# Reading the interface between a minibinder and a PB1 domain

The binder covers an exposed strand edge and the neighboring helix of a PB1 domain-containing protein from Noctuidae moths. The surface offers backbone for pairing, a hydrophobic patch and a charged rim.

Target sequence: MPTQLVNQDNHQNDVRVKTVYNGDVMITYINHNINFEEFTQEMVAICRFMPDQVFTMKWVDEEGDPCTISTQLELDEALRLYEINRDSELTVHGVGTAAPQDGAANFHPN

Starting binder: SLARRRALRAYLRKALELARYFRERISEFLGKKILVRFRDKEAGKTRNMTAFVERDSNGRPVYRFVYAGGNTFVLRIN

Predicted starting complex, target first:
């Protein structure tokens, strides 16, 4: 019956996130069950965004196309594909401003 | 102290894991400053270090890690 519990004893591995932002490379680790709010907090911490800095997160699929991570559903899809493709890292590109602008609308210049 | 020794073990274990990961992608990381943030579950702490992938005078990869205010160690792996 349980022929094989490919007991997945390696399924609790953290996901290695490689983030490319502002000419730097950053590596952090997240739980595969992380929620979007927690994911955002990790990205803020590793990229050192200011608390009121506007930023956008994107990951790159296997065809090289950027995909936004702006909701829990989008994060779940990125992590699902990471697992299905057996990637060694999830590559995230942060697109944000170098500093918040007082009174300015959201924009993404350096 | 025991806490300091445990901290060094956590940094070393992560550094070894990362060196193997970088080895498969040398050209991607060579010469770059790599900021690393990871959770030390045994200590209940988030730790940071900076990694550098370099080549020695013989062209062999060398992985340098800086942590905790300037402490440094260097790994060679094969």
């Amino acid at each position: 019956m349980p022929t094989q519990l490919v007991n997945q004893d390696n399924h609790q591995n953290d996901v290695r996130v490689k983030t490319v932002y502002n000419g730097d490379v950053m590596i952090t680790y997240i739980n595969h069950n992380i929620n979007f709010e927690e994911f955002t907090q990790e990205m803020v911490a590793i990229c050192r965004f200011m608390p009121d800095q506007v930023f956008t997160m994107k990951w790159v699929d296997e065809e090289g196309d950027p995909c936004t991570i702006s909701t829990q559903l989008e994060l779940d899809e990125a992590l699902r594909l990471y697992e299905i493709n057996r990637d060694s890292e999830l590559t995230v590109h942060g697109v944000g401003t170098a500093a918040p602008q007082d009174g300015a609308a959201n924009f993404h210049p350096n | 102290s025991l806490a300091r020794r445990r901290a060094l073990r956590a940094y070393l274990r992560k550094a070894l894991e990362l060196a193997r990961y970088f080895r498969e992608r040398i050209s991607e990381f060579l010469g770059k400053k790599i900021l690393v943030r990871f959770r030390d579950k045994e200590a209940g702490k988030t730790r940071n270090m900076t990694a550098f992938v370099e080549r020695d005078s013989n062209g062999r990869p060398v992985y340098r890690f800086v942590y905790a205010g300037g402490n440094t160690f260097v790994l060679r792996i094969n």

The binder's first strand pairs with target V25 and I27, while its first helix and the following loop reach target R16, K18, Y29 and E89. Residues not marked as the target's belong to the binder, and each step is compared with the current lead.

All structures and effects here come from computation, with nothing measured in a laboratory.

## The paired strand and the polar rim

Q: Step 1 replaces I34, which rests on target V25 and I27. The claim is that I34T is a better predicted binder. Do you agree?

A: No, it is predicted to bind worse. Threonine touches the same residues, but its smaller, polar side chain probably suits this greasy patch less well.

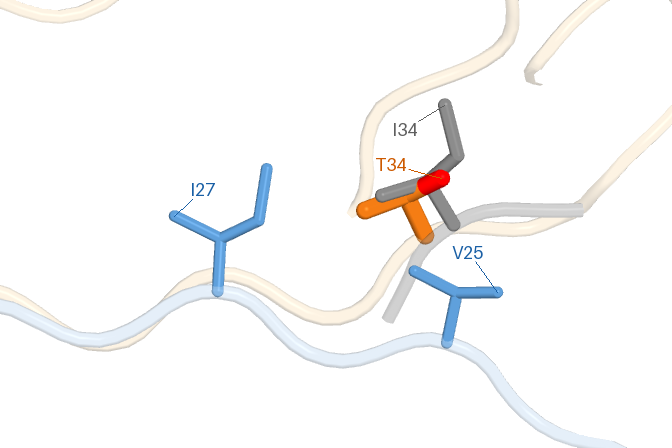
I34T beside target V25 and I27, with the old side chain gray, the new one orange and target residues blue. Here and below, any dashes link polar atoms that lie close in one sampled model; the discussion ignores those that don't recur across predictions.

Q: Step 2 changes the terminal N78, which has no stable target contact. In the model, does N78Q tighten or loosen the complex?

A: Neither, to any clear degree. Glutamine also stays off the target, and although I34 loses touch with target V25, the starting design remains the lead.

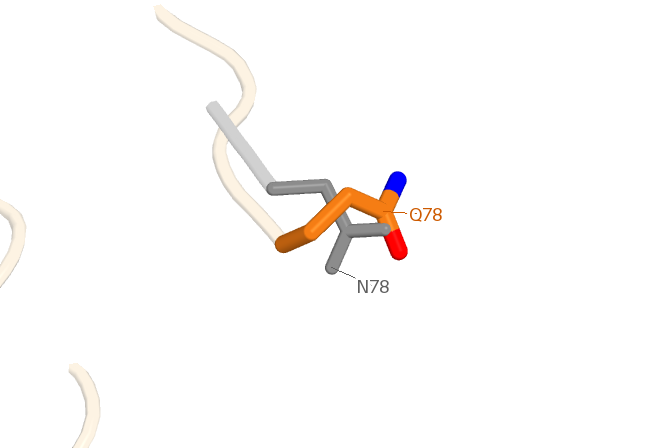
N78Q, with no target residue near enough to draw.

Q: Loop residue R25 hydrogen-bonds to target S88 and forms a salt bridge with target E89. In step 3, does R25K weaken the predicted interaction?

A: No, it is essentially unaffected. Lysine loses the hydrogen bond but keeps the salt bridge, suggesting that charge matters more. Arginine stays.

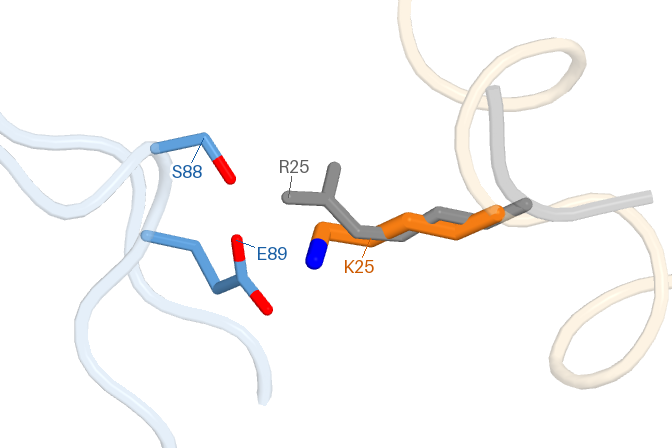
R25K near target S88 and E89.

Q: Step 4 is L12R+L35Y+N71R. Only L35 engages the target, lying against its M26 and pairing with its V25 and I27 backbone. Does modelled complementarity improve?

A: Yes, predicted binding improves, and all three replacements enter the current lead. Y35 keeps those contacts and also reaches target D24 and R48, while neither arginine settles on the target. The broader ring is a plausible cause, though this step does not isolate it.

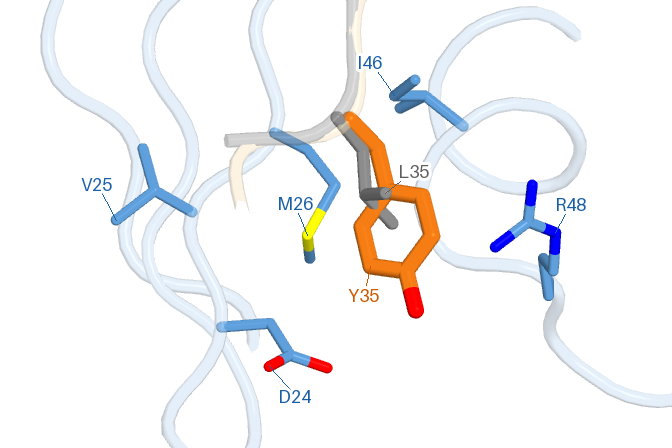
L35Y among target D24, V25, M26, I46 and R48.

Q: Step 5 is Y11F+K33P+F65Y. Of these positions, only K33 holds the target, by a backbone hydrogen bond to its V25. Is the variant a weaker or stronger predicted partner?

A: Far weaker, it appears, with no reliable placement on the target. Proline may distort the backbone entering the paired strand, but the other replacements could contribute.

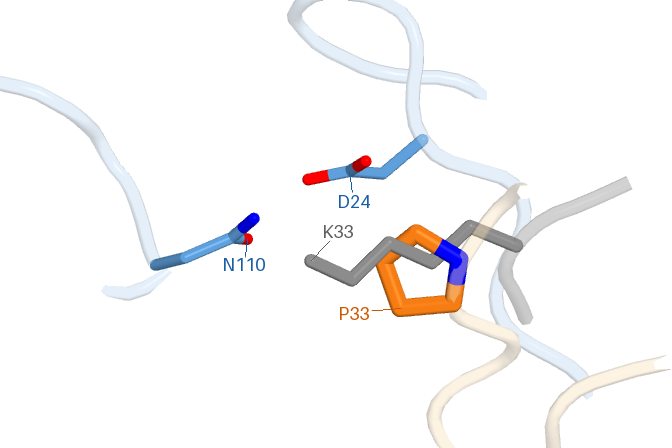
K33P near target D24 and N110.

Q: K14 leans on target Y29, Y21 on target R16 and E89, and Y35 on target D24, M26 and R48. Step 6 is K14I+Y21R+Y35V. Would you agree that it should bind better?

A: It is predicted to bind far worse, and no trustworthy complex emerges. Losing both aromatic rings and bringing arginine near target R16 are possible causes that cannot be separated here.

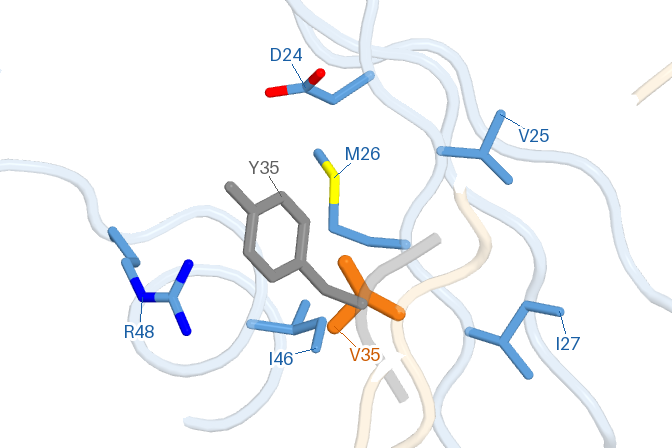
Y35V laid onto the earlier design's pose, near target D24, M26 and R48.

Q: Step 7 changes only Y35, with its reach across target D24, M26 and R48. Does Y35N tighten or loosen the modelled complex?

A: It loosens it. Asparagine preserves the backbone pairing and touches target M26, but loses target D24 and R48. The ring's extra coverage therefore seems useful.

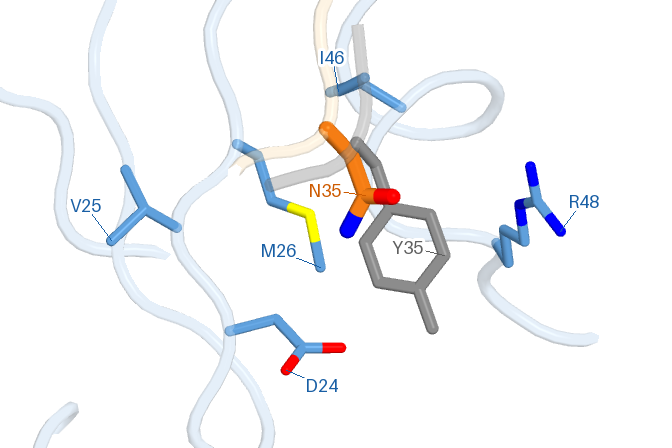
Y35N near target D24, M26 and R48.

Q: Step 8 is Y21F+R25L+I34M. Y21 contacts target R16 and E89, R25 pairs with that same E89, and I34 covers target V25 and I27. Does the predicted interaction weaken?

A: Yes, severely, and the binder's position becomes uncertain. Removing a hydroxyl and a positive charge may leave target E89 without polar partners, though methionine could also disturb the strand's packing.

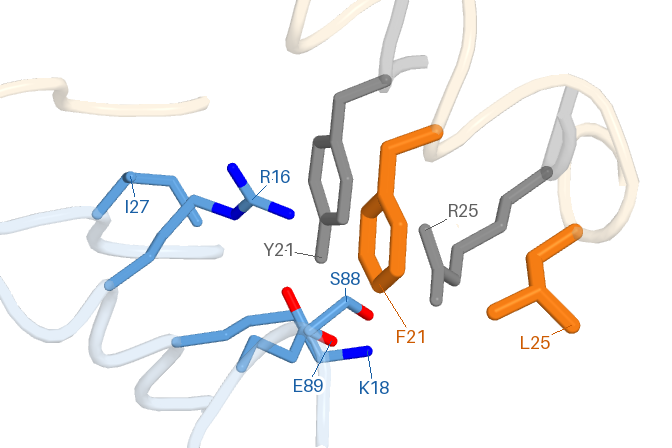
Y21F and R25L near target R16, K18, S88 and E89.

Q: K14 meets target Y29, E28 forms a salt bridge with target K18, and V36 grazes target I27 and I46. In step 9, does K14Y+E28K+V36K improve modelled complementarity?

A: No, predicted binding worsens greatly, with no dependable docked structure. K28 might repel target K18, and K36 would put a charge beside hydrophobic residues, but no single replacement can be blamed.

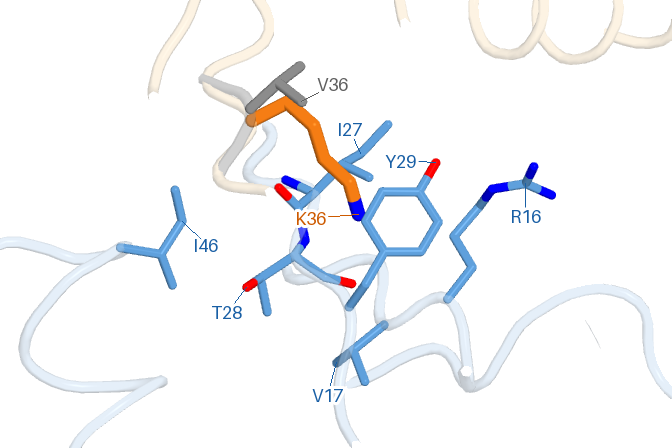
V36K laid onto the earlier design's pose, near target I27, Y29 and I46.

## The helix tip and the second strand

Q: Step 10 alters A3, at the start of the first helix and clear of the target. Is A3E a weaker or stronger partner in the model?

A: Apparently neither. Glutamate finds no partner on the target, presumably because it sits too far away, and it is not kept.

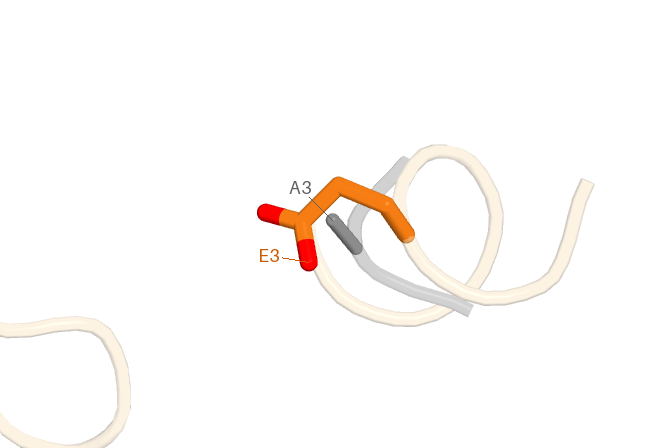
A3E, with no target residue close enough to show.

Q: T46, on the second strand, has no lasting target contact. For step 11, the claim is that T46R is a better predicted binder. Agree or disagree?

A: Agree, it is predicted to bind better and joins the current lead. Arginine hydrogen-bonds to target T28 and the target Y29 backbone, and forms a salt bridge with target E42. Its length and charge likely open up a polar site that threonine could not reach. Elsewhere, R39 pairs with target D14 and Y21 hydrogen-bonds to target E89, although E28 now lies near that like-charged glutamate.

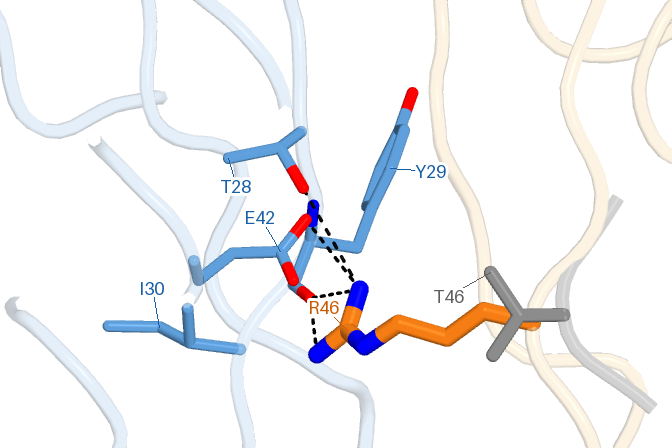
T46R with target T28, Y29, I30 and E42.

## The first helix, its loop and the nearby strands

Q: Loop residue F29 lies against target K18 and V25. In step 12, does F29Q tighten or loosen the computed complex?

A: It loosens it drastically, leaving no credible binding arrangement. A flexible amide probably cannot replace a ring that covers valine and the hydrocarbon stem of lysine.

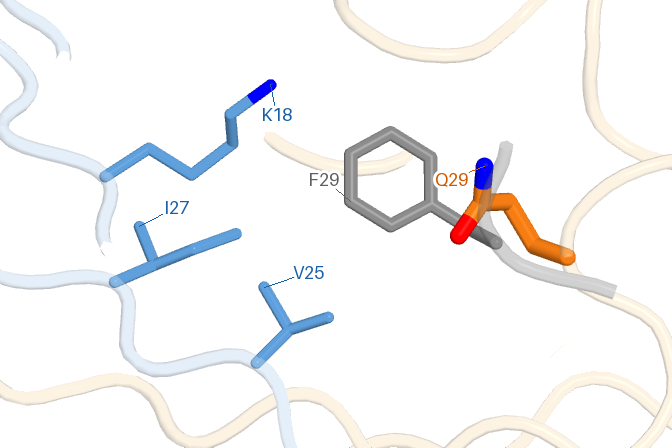
F29Q laid onto the earlier design's pose, near target K18, V25 and I27.

Q: Step 13 is Y21R+F22M+R46Q. Y21 engages target R16 and E89, F22 covers target I27, and R46 holds target T28, Y29 and E42. Does the modelled interaction weaken?

A: Yes, greatly. R21 sits beside the like-charged target R16, M22 leaves the target, and Q46 only brushes target E42. Salt bridges to target R16 and D14 also vanish. The damage may well be shared among the replacements.

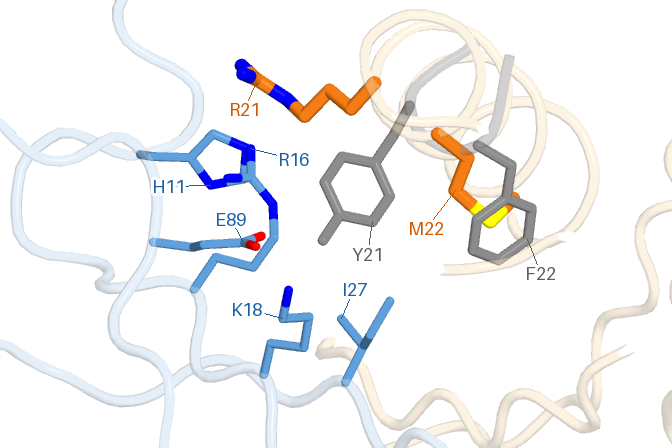
Y21R and F22M near target R16, K18, I27 and E89.

Q: Step 14 returns to F29, over target K18 and V25. Does F29Y improve the computed fit?

A: No, predicted binding is about the same, and phenylalanine stays. Tyrosine covers the same residues. Set beside glutamine, this suggests that the ring matters and an added hydroxyl is tolerated.

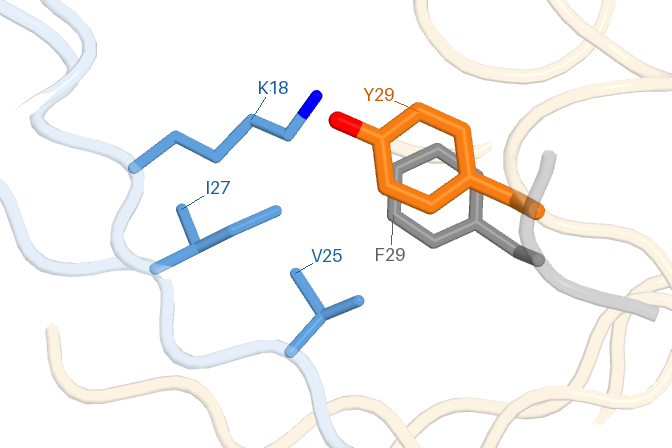
F29Y near target K18, V25 and I27.

Q: A15, in the first helix, makes no steady contact with the target. Is step 15's A15G a weaker or stronger predicted partner?

A: Neither, it seems. Glycine adds no contact, and the salt bridge from K41 to target D14 disappears without evident cost. Alanine is retained.

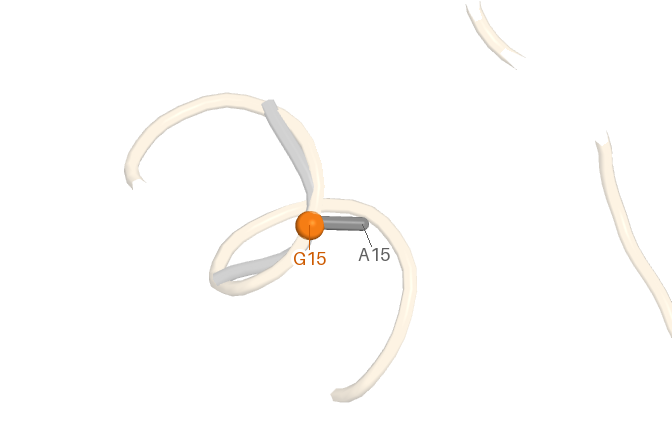
A15G, with no target residue within drawing range.

Q: Step 16 replaces K14, which leans on target Y29. Would you agree that K14F should bind better?

A: The prediction disagrees, rating it about equal. Phenylalanine trades target Y29 for target H11, and F29 gains contact with target I27, but the lead is unchanged.

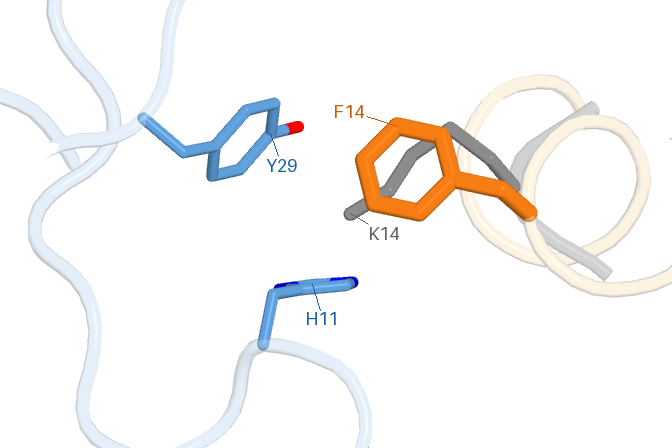
K14F near target H11 and Y29.

Q: Step 17 shortens that same K14, still against target Y29. Does K14S tighten or loosen the modelled complex?

A: Neither, and lysine stays. Serine loses the contact altogether, so this position probably contributes little.

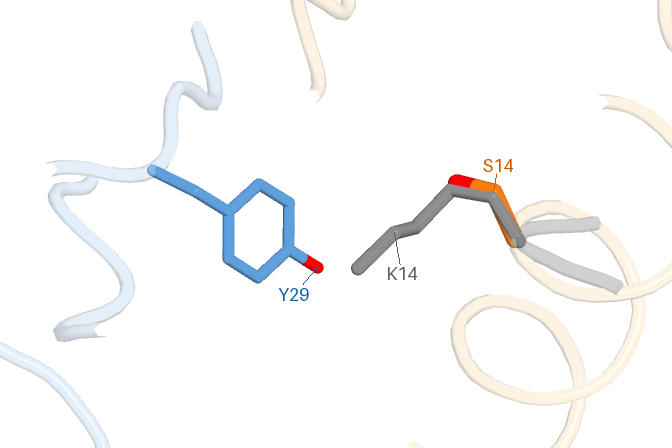
K14S near target Y29.

Q: Step 18 is Y21M+K33W+V36F. Y21 engages target R16 and E89, K33 bonds to the target V25 backbone, and V36 skims target I27 and I46. Does the predicted interaction weaken?

A: Yes, by a wide margin. M21 loses target E89, and W33 loses the backbone bond. F36 settles on target I27, but F22 loses that contact and F29 leaves target K18. Added bulk may shift the interface, though the individual effects are unresolved.

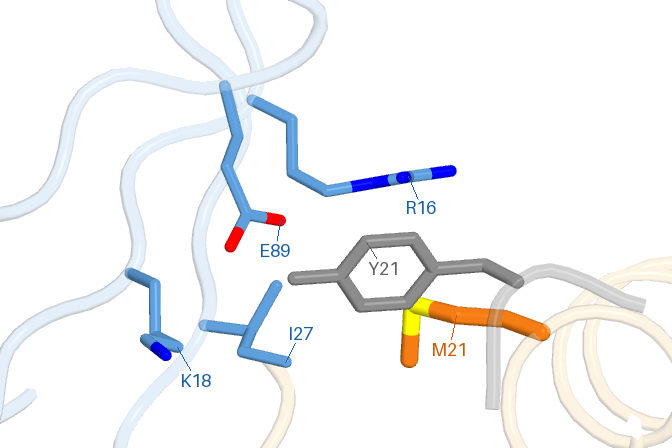
Y21M near target R16, K18, I27 and E89.

## The whole interface

The best design is the lead from step 11, carrying L12R+L35Y+T46R+N71R. Its interface is confidently modelled, and it is predicted to bind far better than the start.

Final binder: SLARRRALRAYRRKALELARYFRERISEFLGKKIYVRFRDKEAGKRRNMTAFVERDSNGRPVYRFVYAGGRTFVLRIN

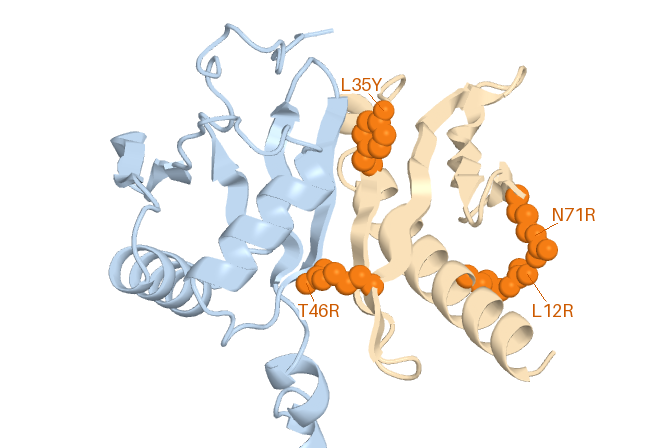
The final complex, with the target pale blue, the binder pale orange and side chains that differ from the start as orange spheres.

The predictions favor a binder whose K33, Y35 and R37 pair with the target's backbone from V25 to Y29. Around that pairing, they favor hydrophobic isoleucine at 34, an aromatic ring at 29, and tyrosine at 35 spanning target D24, M26 and R48. At the rim, they favor arginine at 46 reaching target T28, Y29 and E42, while either arginine or lysine serves at 25 beside target E89.

Y21, F22 and E28 look worth preserving, though they change only in combinations. Positions 3, 14, 15 and 78 tolerate the single replacements tried. The models argue against polar, nonaromatic residues at 29, 34 and 35 and, more tentatively, against positive charges facing target R16 or K18, proline at 33, and extra bulk at 33 or 36.